# Side-chain substitutions in an antibody Fv against a LuxR-type helix-turn-helix domain

A site that mixes hydrophobic side chains with both acids and bases poses a double problem: a binder must cover the nonpolar surface while accommodating the charges beside it. The target here, an HTH luxR-type domain-containing protein from Rhizobiaceae, presents such a site on a largely helical surface.

Target sequence: MSSENDLSPLPALTEIEKRCLELAANGRTPADIVLETDIAMTRVTDAICSAIEKLGARNITGAITRAARLRLI

Starting Fv: VH: QVQLVQSGAEVKKPGASVKVSCKASGYTLTDDYMHWVRQAPGQGLEWMGRILVSAGITKYAPRLQDRVTMTRDTSTSTVYMELSSLRSEDTAVYYCARDSDSEDFYWGQGTTVTVSS VL: DVVMTQSPLSLPVTLGQPASISCKSSQSSTNPWILIYVNWFQQRPGQSPRRLIYWISNRDSGVPDRFSGSGSGTDFTLKISRVEAEDVGVYYCMQMKGMTATFGQGTRLEIK

Folding the sequences together gives this model.
Amino acid sequence: MSSENDLSPLPALTEIEKRCLELAANGRTPADIVLETDIAMTRVTDAICSAIEKLGARNITGAITRAARLRLI
Amino acid sequence: QVQLVQSGAEVKKPGASVKVSCKASGYTLTDDYMHWVRQAPGQGLEWMGRILVSAGITKYAPRLQDRVTMTRDTSTSTVYMELSSLRSEDTAVYYCARDSDSEDFYWGQGTTVTVSS
Amino acid sequence: DVVMTQSPLSLPVTLGQPASISCKSSQSSTNPWILIYVNWFQQRPGQSPRRLIYWISNRDSGVPDRFSGSGSGTDFTLKISRVEAEDVGVYYCMQMKGMTATFGQGTRLEIK
């Protein structure tokens, strides 16, 4: 399904995924997130990738928008 | 100790399908990616695809996407790779590999699949 | 598709001497949230692969410090400062992009 009109239930976001999306929504880069959270870069990268996929978004901007609409962040 | 234990060797005829299992032990199920990688005799490693285990979300190598399906059963900590319409070129050792917490990467023992014409 | 090109494909080395393996990617990333990075794997004869280096330059647990990784952009290098007999095997670079992977062809390291 390539459309964002799919209403299938969304998988739950982990706490790391929510934290990374919140920081990204506030203008943080992946490097900033590493510095602020002491989470390794590869874990940050994995969490962002996973969050984008779970939210059915095309990119980080879409993921942030959808998470905010769903009040997940 | 994390371990990935794969199902046993398979011998198939061209046109058949094969389904290889990979059972994780030594950890609780997390938001892990499980990769599948194959290696034909005397050849290098070829990435086939991966599954985000918690959500069942997959991405496949473009070369294989029409023939490969990856699934999981979270209750048994097991992932599966199914390859259909087998050809002799699909003869290989098939590995699962866990990518978890970004700092750990573990390989299964491999499953030999032989497709003889 | 991403292509990872390793060189050399065959690498005979005298014990105690350094070895260097190059890996070049056909792509780079313009998206800061979809990072492209390289892992290095060792496959000893008859064994499953083992990760040596993740995220370009970080050694995995238990990997000797004679192994080092470096690189940026599309060019990456694995170095072994002093080759030992146990280092015989095939070495692969693997590029990660958005949790998808592409392997290089492999470099067979042999003791001459």
């Amino acid at each position: 399904m390539s459309s964002e009109n799919d209403l299938s239930p969304l998988p739950a976001l982990t706490e790391i995924e929510k934290r990374c999306l919140e920081l990204a929504a506030n203008g943080r880069t992946p490097a900033d997130i590493v510095l602020e959270t002491d989470i390794a870069m590869t874990r940050v990268t994995d969490a962002i990738c996973s969050a984008i996929e779970k939210l059915g978004a095309r990119n980080i901007t879409g993921a942030i928008t959808r998470a905010a609409r769903l009040r997940l962040i | 100790q994390v371990q990935l234990v794969q199902s046993g060797a398979e011998v198939k005829k061209p046109g058949a399908s094969v389904k290889v299992s990979c059972k994780a032990s030594g950890y609780t199920l997390t938001d892990d990616y499980m990769h599948w990688v194959r290696q034909a005799p005397g050849q290098g490693l070829e990435w086939m695809g991966r599954i985000l285990v918690s959500a069942g979300i997959t991405k496949y190598a473009p070369r294989l996407q029409d023939r490969v399906t990856m699934t999981r059963d979270t209750s048994t900590s097991t992932v599966y790779m199914e390859l259909s319409s087998l050809r002799s070129e699909d003869t290989a050792v098939y590995y699962c590999a866990r990518d978890s917490d970004s700092e750990d990467f573990y390989w299964g023992q491999g499953t030999t699949v032989t497709v003889s014409s | 598709d991403v292509v990872m090109t390793q060189s050399p494909l065959s690498l005979p080395v005298t014990l105690g001497q350094p070895a260097s393996i190059s890996c070049k990617s056909s792509q780079s990333s313009t998206n800061p949230w979809i990072l492209i990075y390289v892992n290095w794997f060792q496959q000893r004869p008859g064994q499953s692969p083992r990760r040596l280096i993740y995220w370009i330059s970080n050694r995995d647990s238990g990997v000797p410090d004679r192994f080092s990784g470096s690189g940026s952009g599309t060019d990456f290098t694995l170095k072994i400062s002093r080759v030992e007999a146990e280092d015989v095997g095939v070495y692969y670079c693997m590029q990660m992009k958005g949790m998808t992977a592409t392997f290089g062809q492999g470099t067979r390291l042999e003791i001459k």

All structures, and all verdicts on whether a substitution helps, harms or preserves binding, are computed rather than measured. Binder residues are marked HC (heavy chain) or LC (light chain), and numbering is sequential along each chain, not by an antibody scheme. Each variant is built on the best design so far and compared with it.

## LC W33M

LC W33, in CDR-L1, lies against target A24, R28, T29, P30, I33, I48 and I60. The model suggests that methionine here leaves affinity far lower than before. No reliable binding geometry emerges, and the substitution is dropped. Although hydrophobic, a thin, flexible methionine probably cannot cover the patch as the broad indole does.

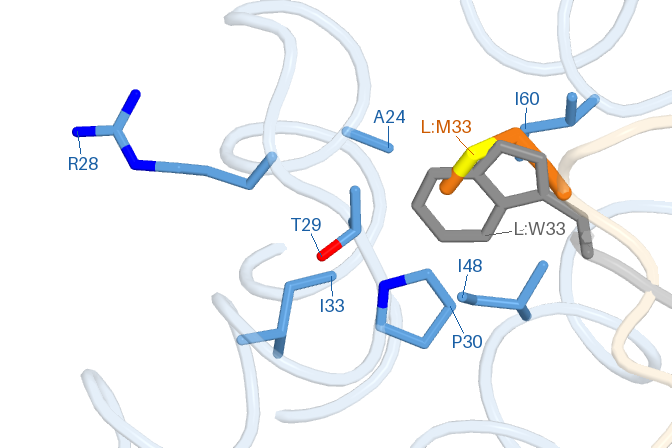
LC W33M beside target A24, P30, I33, I48 and I60, with the old side chain gray, the new one orange and target residues blue. Here and below, any dashes link polar atoms that lie close in one sampled model; the text counts only contacts that most of the models share.

## HC D31R and HC S102D

HC D31, in CDR-H1, forms a salt bridge with target K54 but sits near the like-charged E17. HC S102, in CDR-H3, touches and hydrogen-bonds to target T42. Computationally, the binder carrying both substitutions binds comparably to the best design so far, and neither is kept. HC R31 pairs with target D46, while HC D102 has no lasting contact. The gains and losses may cancel.

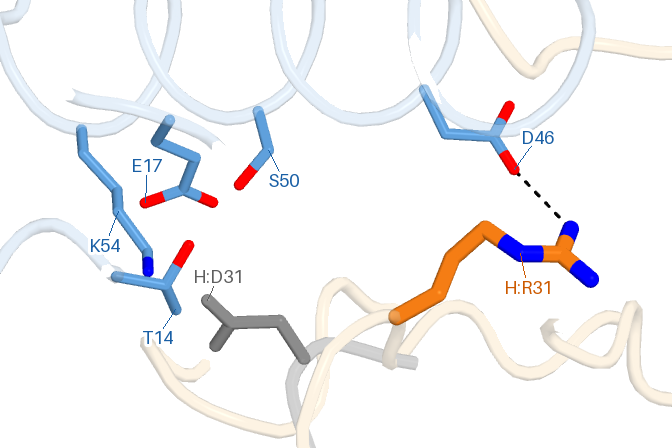
HC D31R with target T14, E17, D46, S50 and K54.

## HC S102Q and LC W33S

This variant lengthens HC S102, the partner of target T42, and removes the LC W33 ring from the patch around target P30 and I48. Relative to the best design so far, it is predicted to bind far worse and is discarded. Its contacts cannot be assigned with confidence. Loss of the indole is the likelier cause, given LC W33M, although the glutamine may contribute.

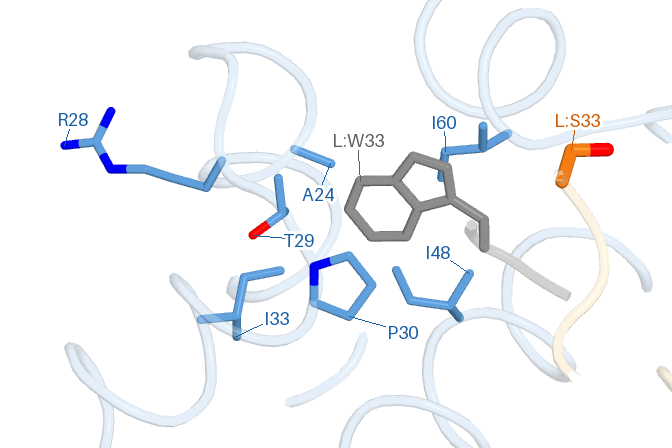
LC W33S, superimposed on the earlier design's pose, with target A24, P30, I33, I48 and I60.

## HC L52M and LC Y37S

HC L52, in CDR-H2, rests on target S50, and LC Y37, in CDR-L1, only grazes target D46. With methionine and serine in their places, the predicted hold on the target loosens greatly. The model settles on no dependable complex, and the pair is dropped. The branched leucine may fit better than methionine, or the tyrosine may support neighboring loops; the two effects cannot be separated.

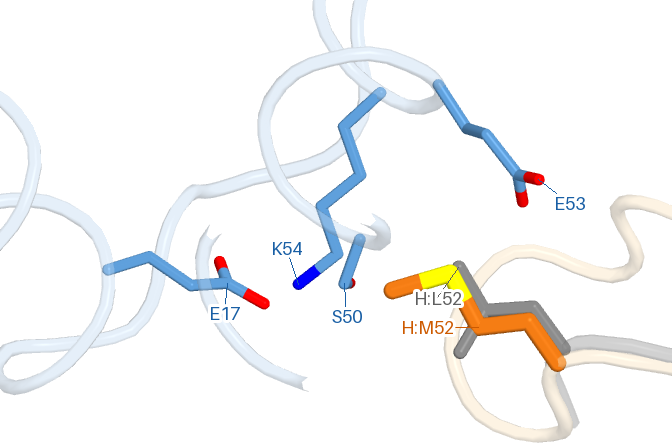
HC L52M, superimposed on the earlier design's pose, with target E17, S50, E53 and K54.

## HC R50K and LC Y37N

HC R50, in CDR-H2, forms a salt bridge with target E53, while LC Y37 lies at the edge of target D46. In this variant, the modelled association is weaker than in the best design so far, so neither substitution is retained. The pose is uncertain. Lysine keeps the charge but may lack the reach and hydrogen-bond geometry of arginine, and losing the tyrosine could equally be responsible.

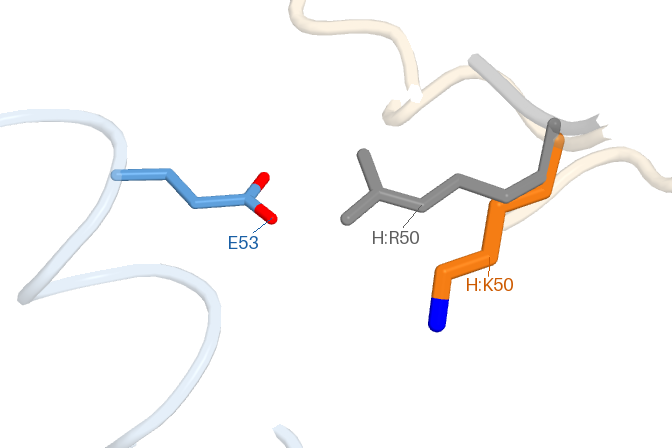
HC R50K, superimposed on the earlier design's pose, with target E53.

## LC W55M

LC W55, in CDR-L2, covers target M41 and T42. The model suggests that methionine leaves affinity about where it was, and the tryptophan stays. LC M55 touches only target T42, while LC P32 gains contact with target P30. Either that gain compensates, or the large ring adds little at this position.

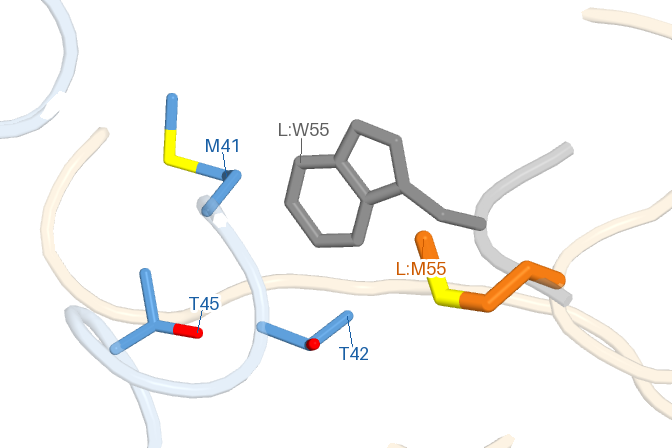
LC W55M with target M41, T42 and T45.

## HC L52E and LC W33N

Polar side chains replace HC L52, which meets target S50, and LC W33, which spans the patch including target I33, I48 and I60. Computationally, this binder compares very unfavorably with the best design so far and is set aside. It has no trustworthy pose. Asparagine is probably too small and polar for the patch, and the glutamate could add repulsion from target E53.

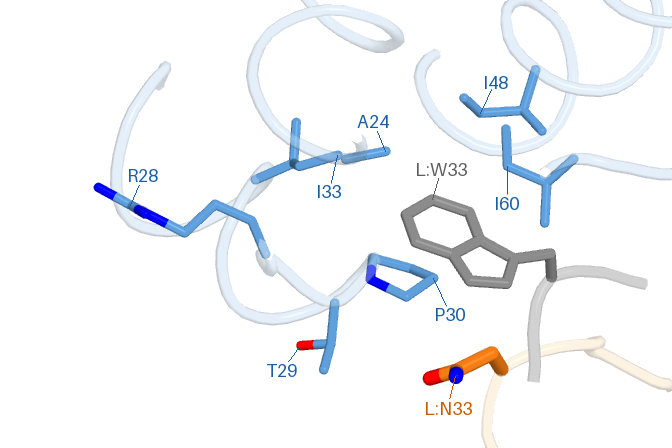
LC W33N, superimposed on the earlier design's pose, with target A24, P30, I33, I48 and I60.

## LC W55F and LC G98Y

LC W55 contacts target M41 and T42, and LC G98, in CDR-L3, brushes target C49. Relative to the best design so far, the variant is expected to bind about the same, and it is not adopted. LC F55 preserves both contacts, while LC Y98 only skims target C49 and I52. A smaller ring seems sufficient at the first position, and the added ring apparently buries little at the second.

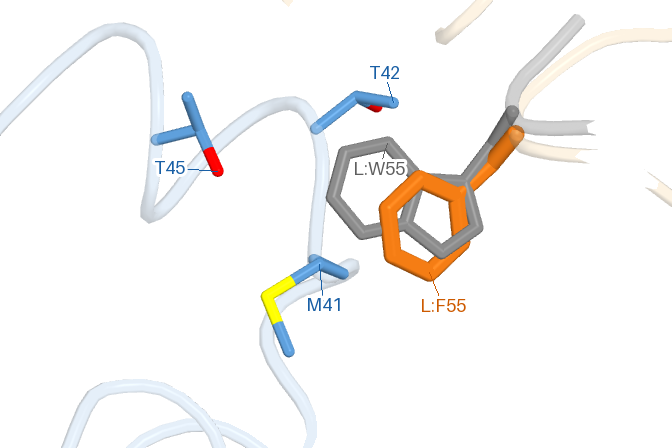
LC W55F with target M41, T42 and T45.

## HC Y33H

HC Y33, in CDR-H1, hydrogen-bonds to target E53. With histidine here, the computed hold on the target loosens sharply, so the tyrosine remains. The new complex is too uncertain to interpret. Histidine can also donate a hydrogen bond, but it is shorter and probably cannot reach the carboxylate.

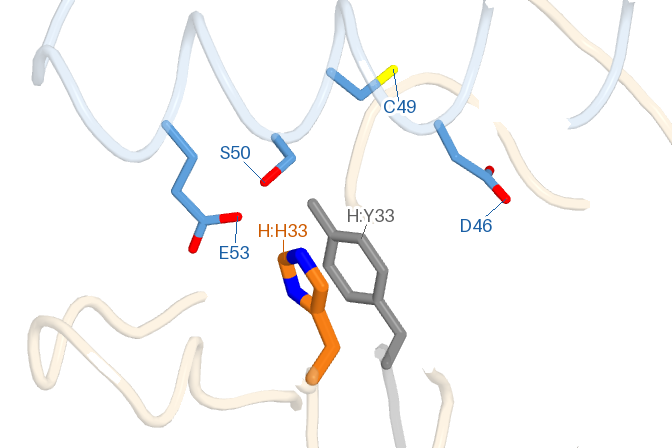
HC Y33H with target D46, C49, S50 and E53.

## HC D99Y

HC D99, in CDR-H3, places a negative charge close to target D46. In the tyrosine variant, predicted binding is about as strong as in the best design so far, which is retained. HC Y99 finds no stable partner. HC S102 loses its packing against target T42, and HC D31 no longer crowds target E17. Relieving repulsion without adding an attraction appears insufficient here.

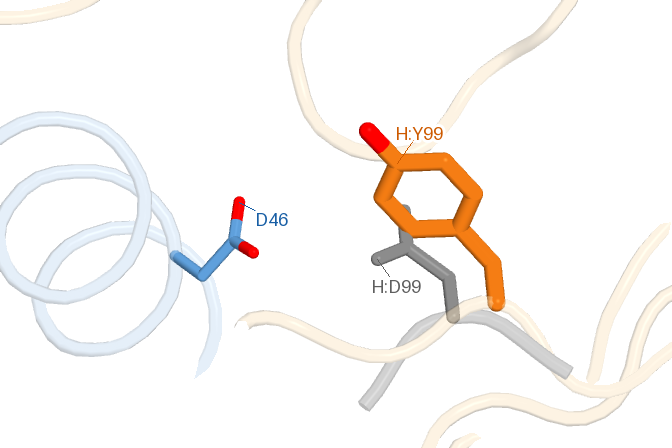
HC D99Y with target D46.

## HC Y33R and LC A101F

HC Y33 donates its hydrogen bond to target E53, whereas LC A101, in CDR-L3, has no persistent target contact. The model suggests that this pair leaves affinity lower than before, and it is rejected. No well-defined pose results. Arginine complements the glutamate's charge but may not reproduce the placement of a rigid phenol; the phenylalanine might also disturb its own loop.

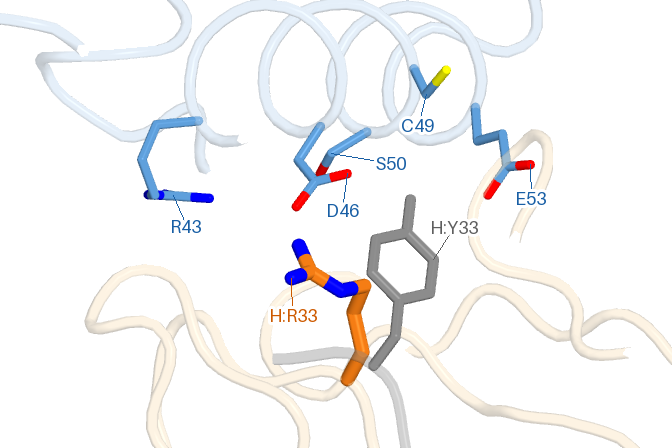
HC Y33R with target R43, D46, C49, S50 and E53.

## LC L35P

LC L35, in CDR-L1, leans on target M41. Computationally, the binder carrying proline binds more favorably, and it becomes the best design so far. LC P35 contacts target T45 instead, and LC P32 now meets target P30. Proline restricts the backbone and may hold the loop carrying LC W33 in a shape that suits the target.

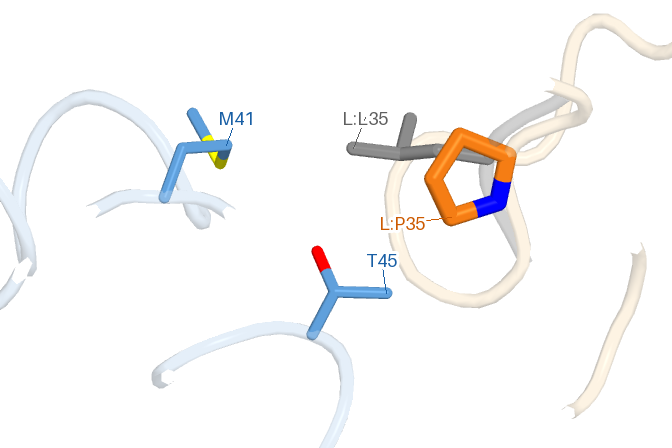
LC L35P with target M41 and T45.

## HC E103D

HC E103, in CDR-H3, makes only marginal contact with target A40 and T42. Relative to the best design so far, now carrying LC P35, the aspartate variant is predicted to bind about the same and is not kept. The shorter acid has no consistent contact, and there was probably little to lose.

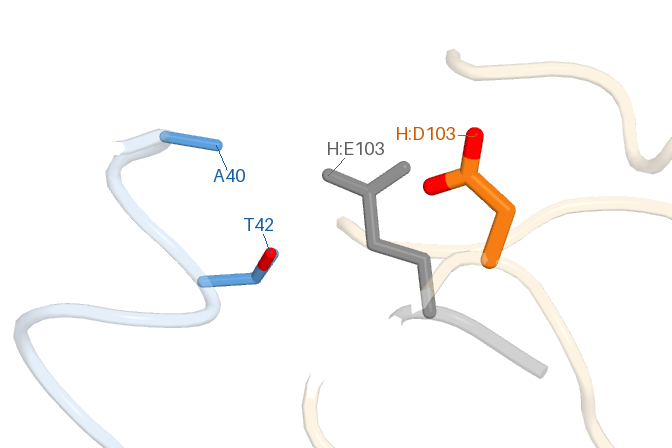
HC E103D with target A40 and T42.

## HC D99R and LC P32L

HC D99 faces the like charge of target D46, and LC P32 sits against target P30. With arginine and leucine in their places, the predicted hold on the target tightens greatly, and both are carried forward. HC R99 forms a salt bridge with target D46, while LC L32 keeps the contact that proline made. Turning repulsion into attraction is the likely explanation, though this variant alone cannot apportion the gain.

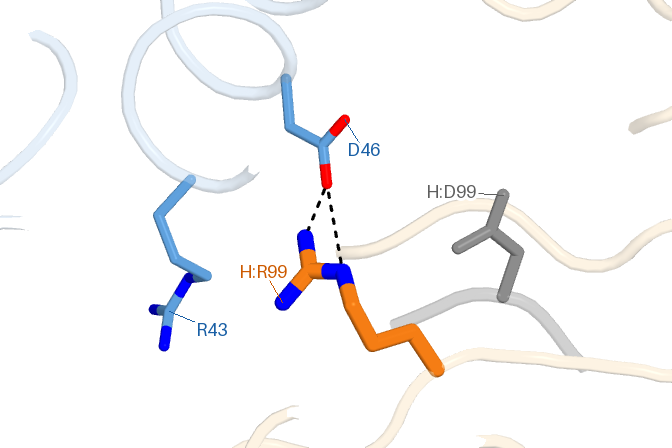
HC D99R with target R43 and D46.

## HC R99G and HC D101E

HC R99 pairs with target D46, and nearby HC D101 makes a backbone hydrogen bond to target R43. In this variant, the modelled association is far weaker than in the best design so far, and both substitutions are dropped. HC G99 makes no sustained contact, and HC E101 brings negative charge near target D46. Hydrogen bonds from HC Y33 to the target S50 backbone and between HC E103 and target T42 also disappear. The lost salt bridge and renewed repulsion plausibly act together.

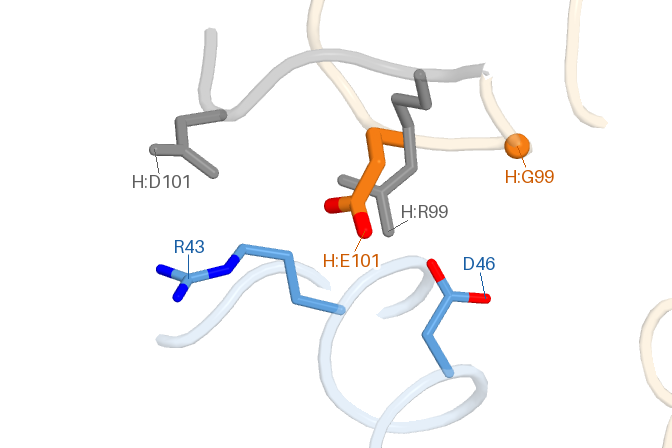
HC D101E and HC R99G with target R43 and D46, the old binder superimposed on the new pose.

## LC L32P

This substitution restores proline where LC L32 touches target P30. The model suggests that affinity stays about where it was, and leucine is retained. LC P32 makes the same contact. Because HC R99 remains in this variant, the result points to HC D99R as the source of the earlier large gain.

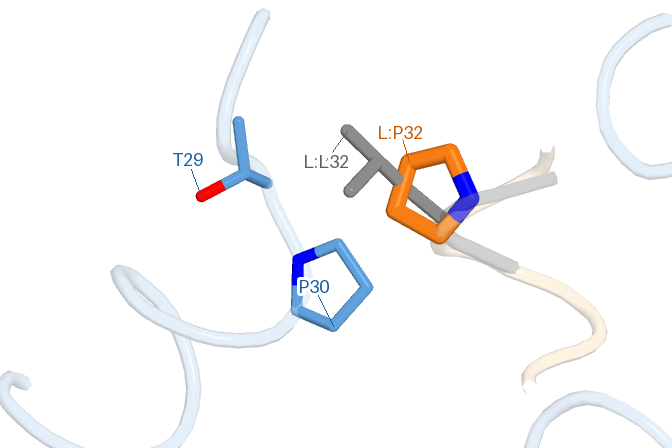
LC L32P with target T29 and P30.

## HC Y33F

HC Y33 now lies against target S50 and hydrogen-bonds to both that residue's backbone and target E53. Phenylalanine removes only its hydroxyl. Computationally, this binder compares very unfavorably with the best design so far and is discarded. HC F33 still rests on target S50 but makes neither hydrogen bond, which suggests that the hydroxyl supplies much of the tyrosine's value.

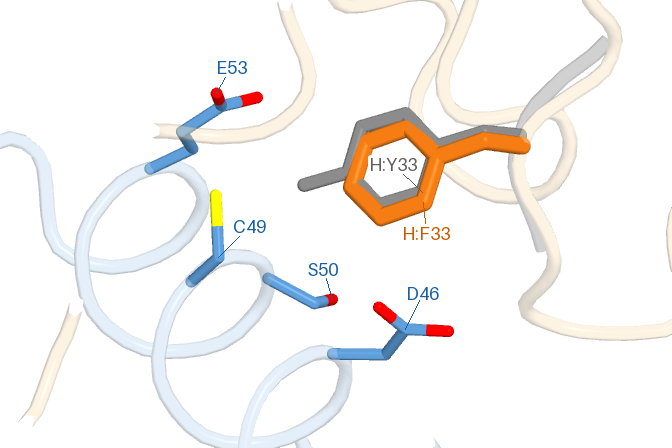
HC Y33F with target D46, C49, S50 and E53.

## The design with LC L35P, LC P32L and HC D99R

The best design overall carries these three substitutions. It is predicted to bind far better than the starting Fv, and its modelled interface is moderately confident.

Final Fv: VH: QVQLVQSGAEVKKPGASVKVSCKASGYTLTDDYMHWVRQAPGQGLEWMGRILVSAGITKYAPRLQDRVTMTRDTSTSTVYMELSSLRSEDTAVYYCARRSDSEDFYWGQGTTVTVSS VL: DVVMTQSPLSLPVTLGQPASISCKSSQSSTNLWIPIYVNWFQQRPGQSPRRLIYWISNRDSGVPDRFSGSGSGTDFTLKISRVEAEDVGVYYCMQMKGMTATFGQGTRLEIK

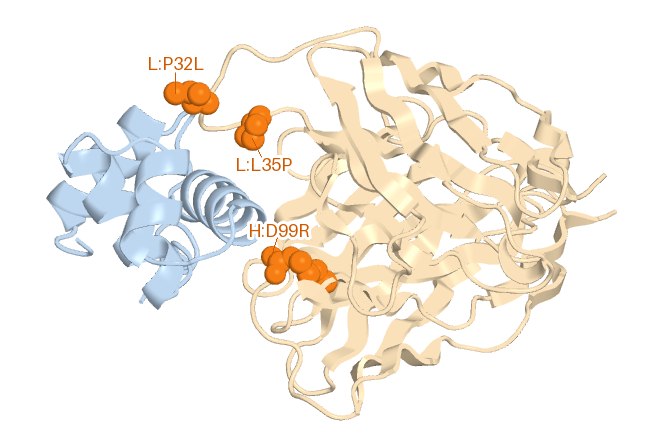
The final complex, with the target pale blue, the binder pale orange and side chains that differ from the start shown as orange spheres.

The predictions favor a binder with three main anchors: tryptophan at LC 33 over the largely hydrophobic patch around target P30, I33, I48 and I60; tyrosine at HC 33, hydrogen-bonding to target S50 and E53; and arginine at HC 99 opposite target D46. Proline is preferred to leucine at LC 35, perhaps because it shapes CDR-L1. The predictions also favor keeping HC R50 beside target E53, HC L52 against target S50 and K54, and LC Y37, although these were changed only in pairs.

There is more latitude at LC 55, which accepts methionine or phenylalanine, and at LC 32, which accepts proline or leucine. The computed results argue against smaller or polar replacements for LC W33, against removing or displacing the HC Y33 hydroxyl, and against acidic CDR-H3 side chains that approach target D46.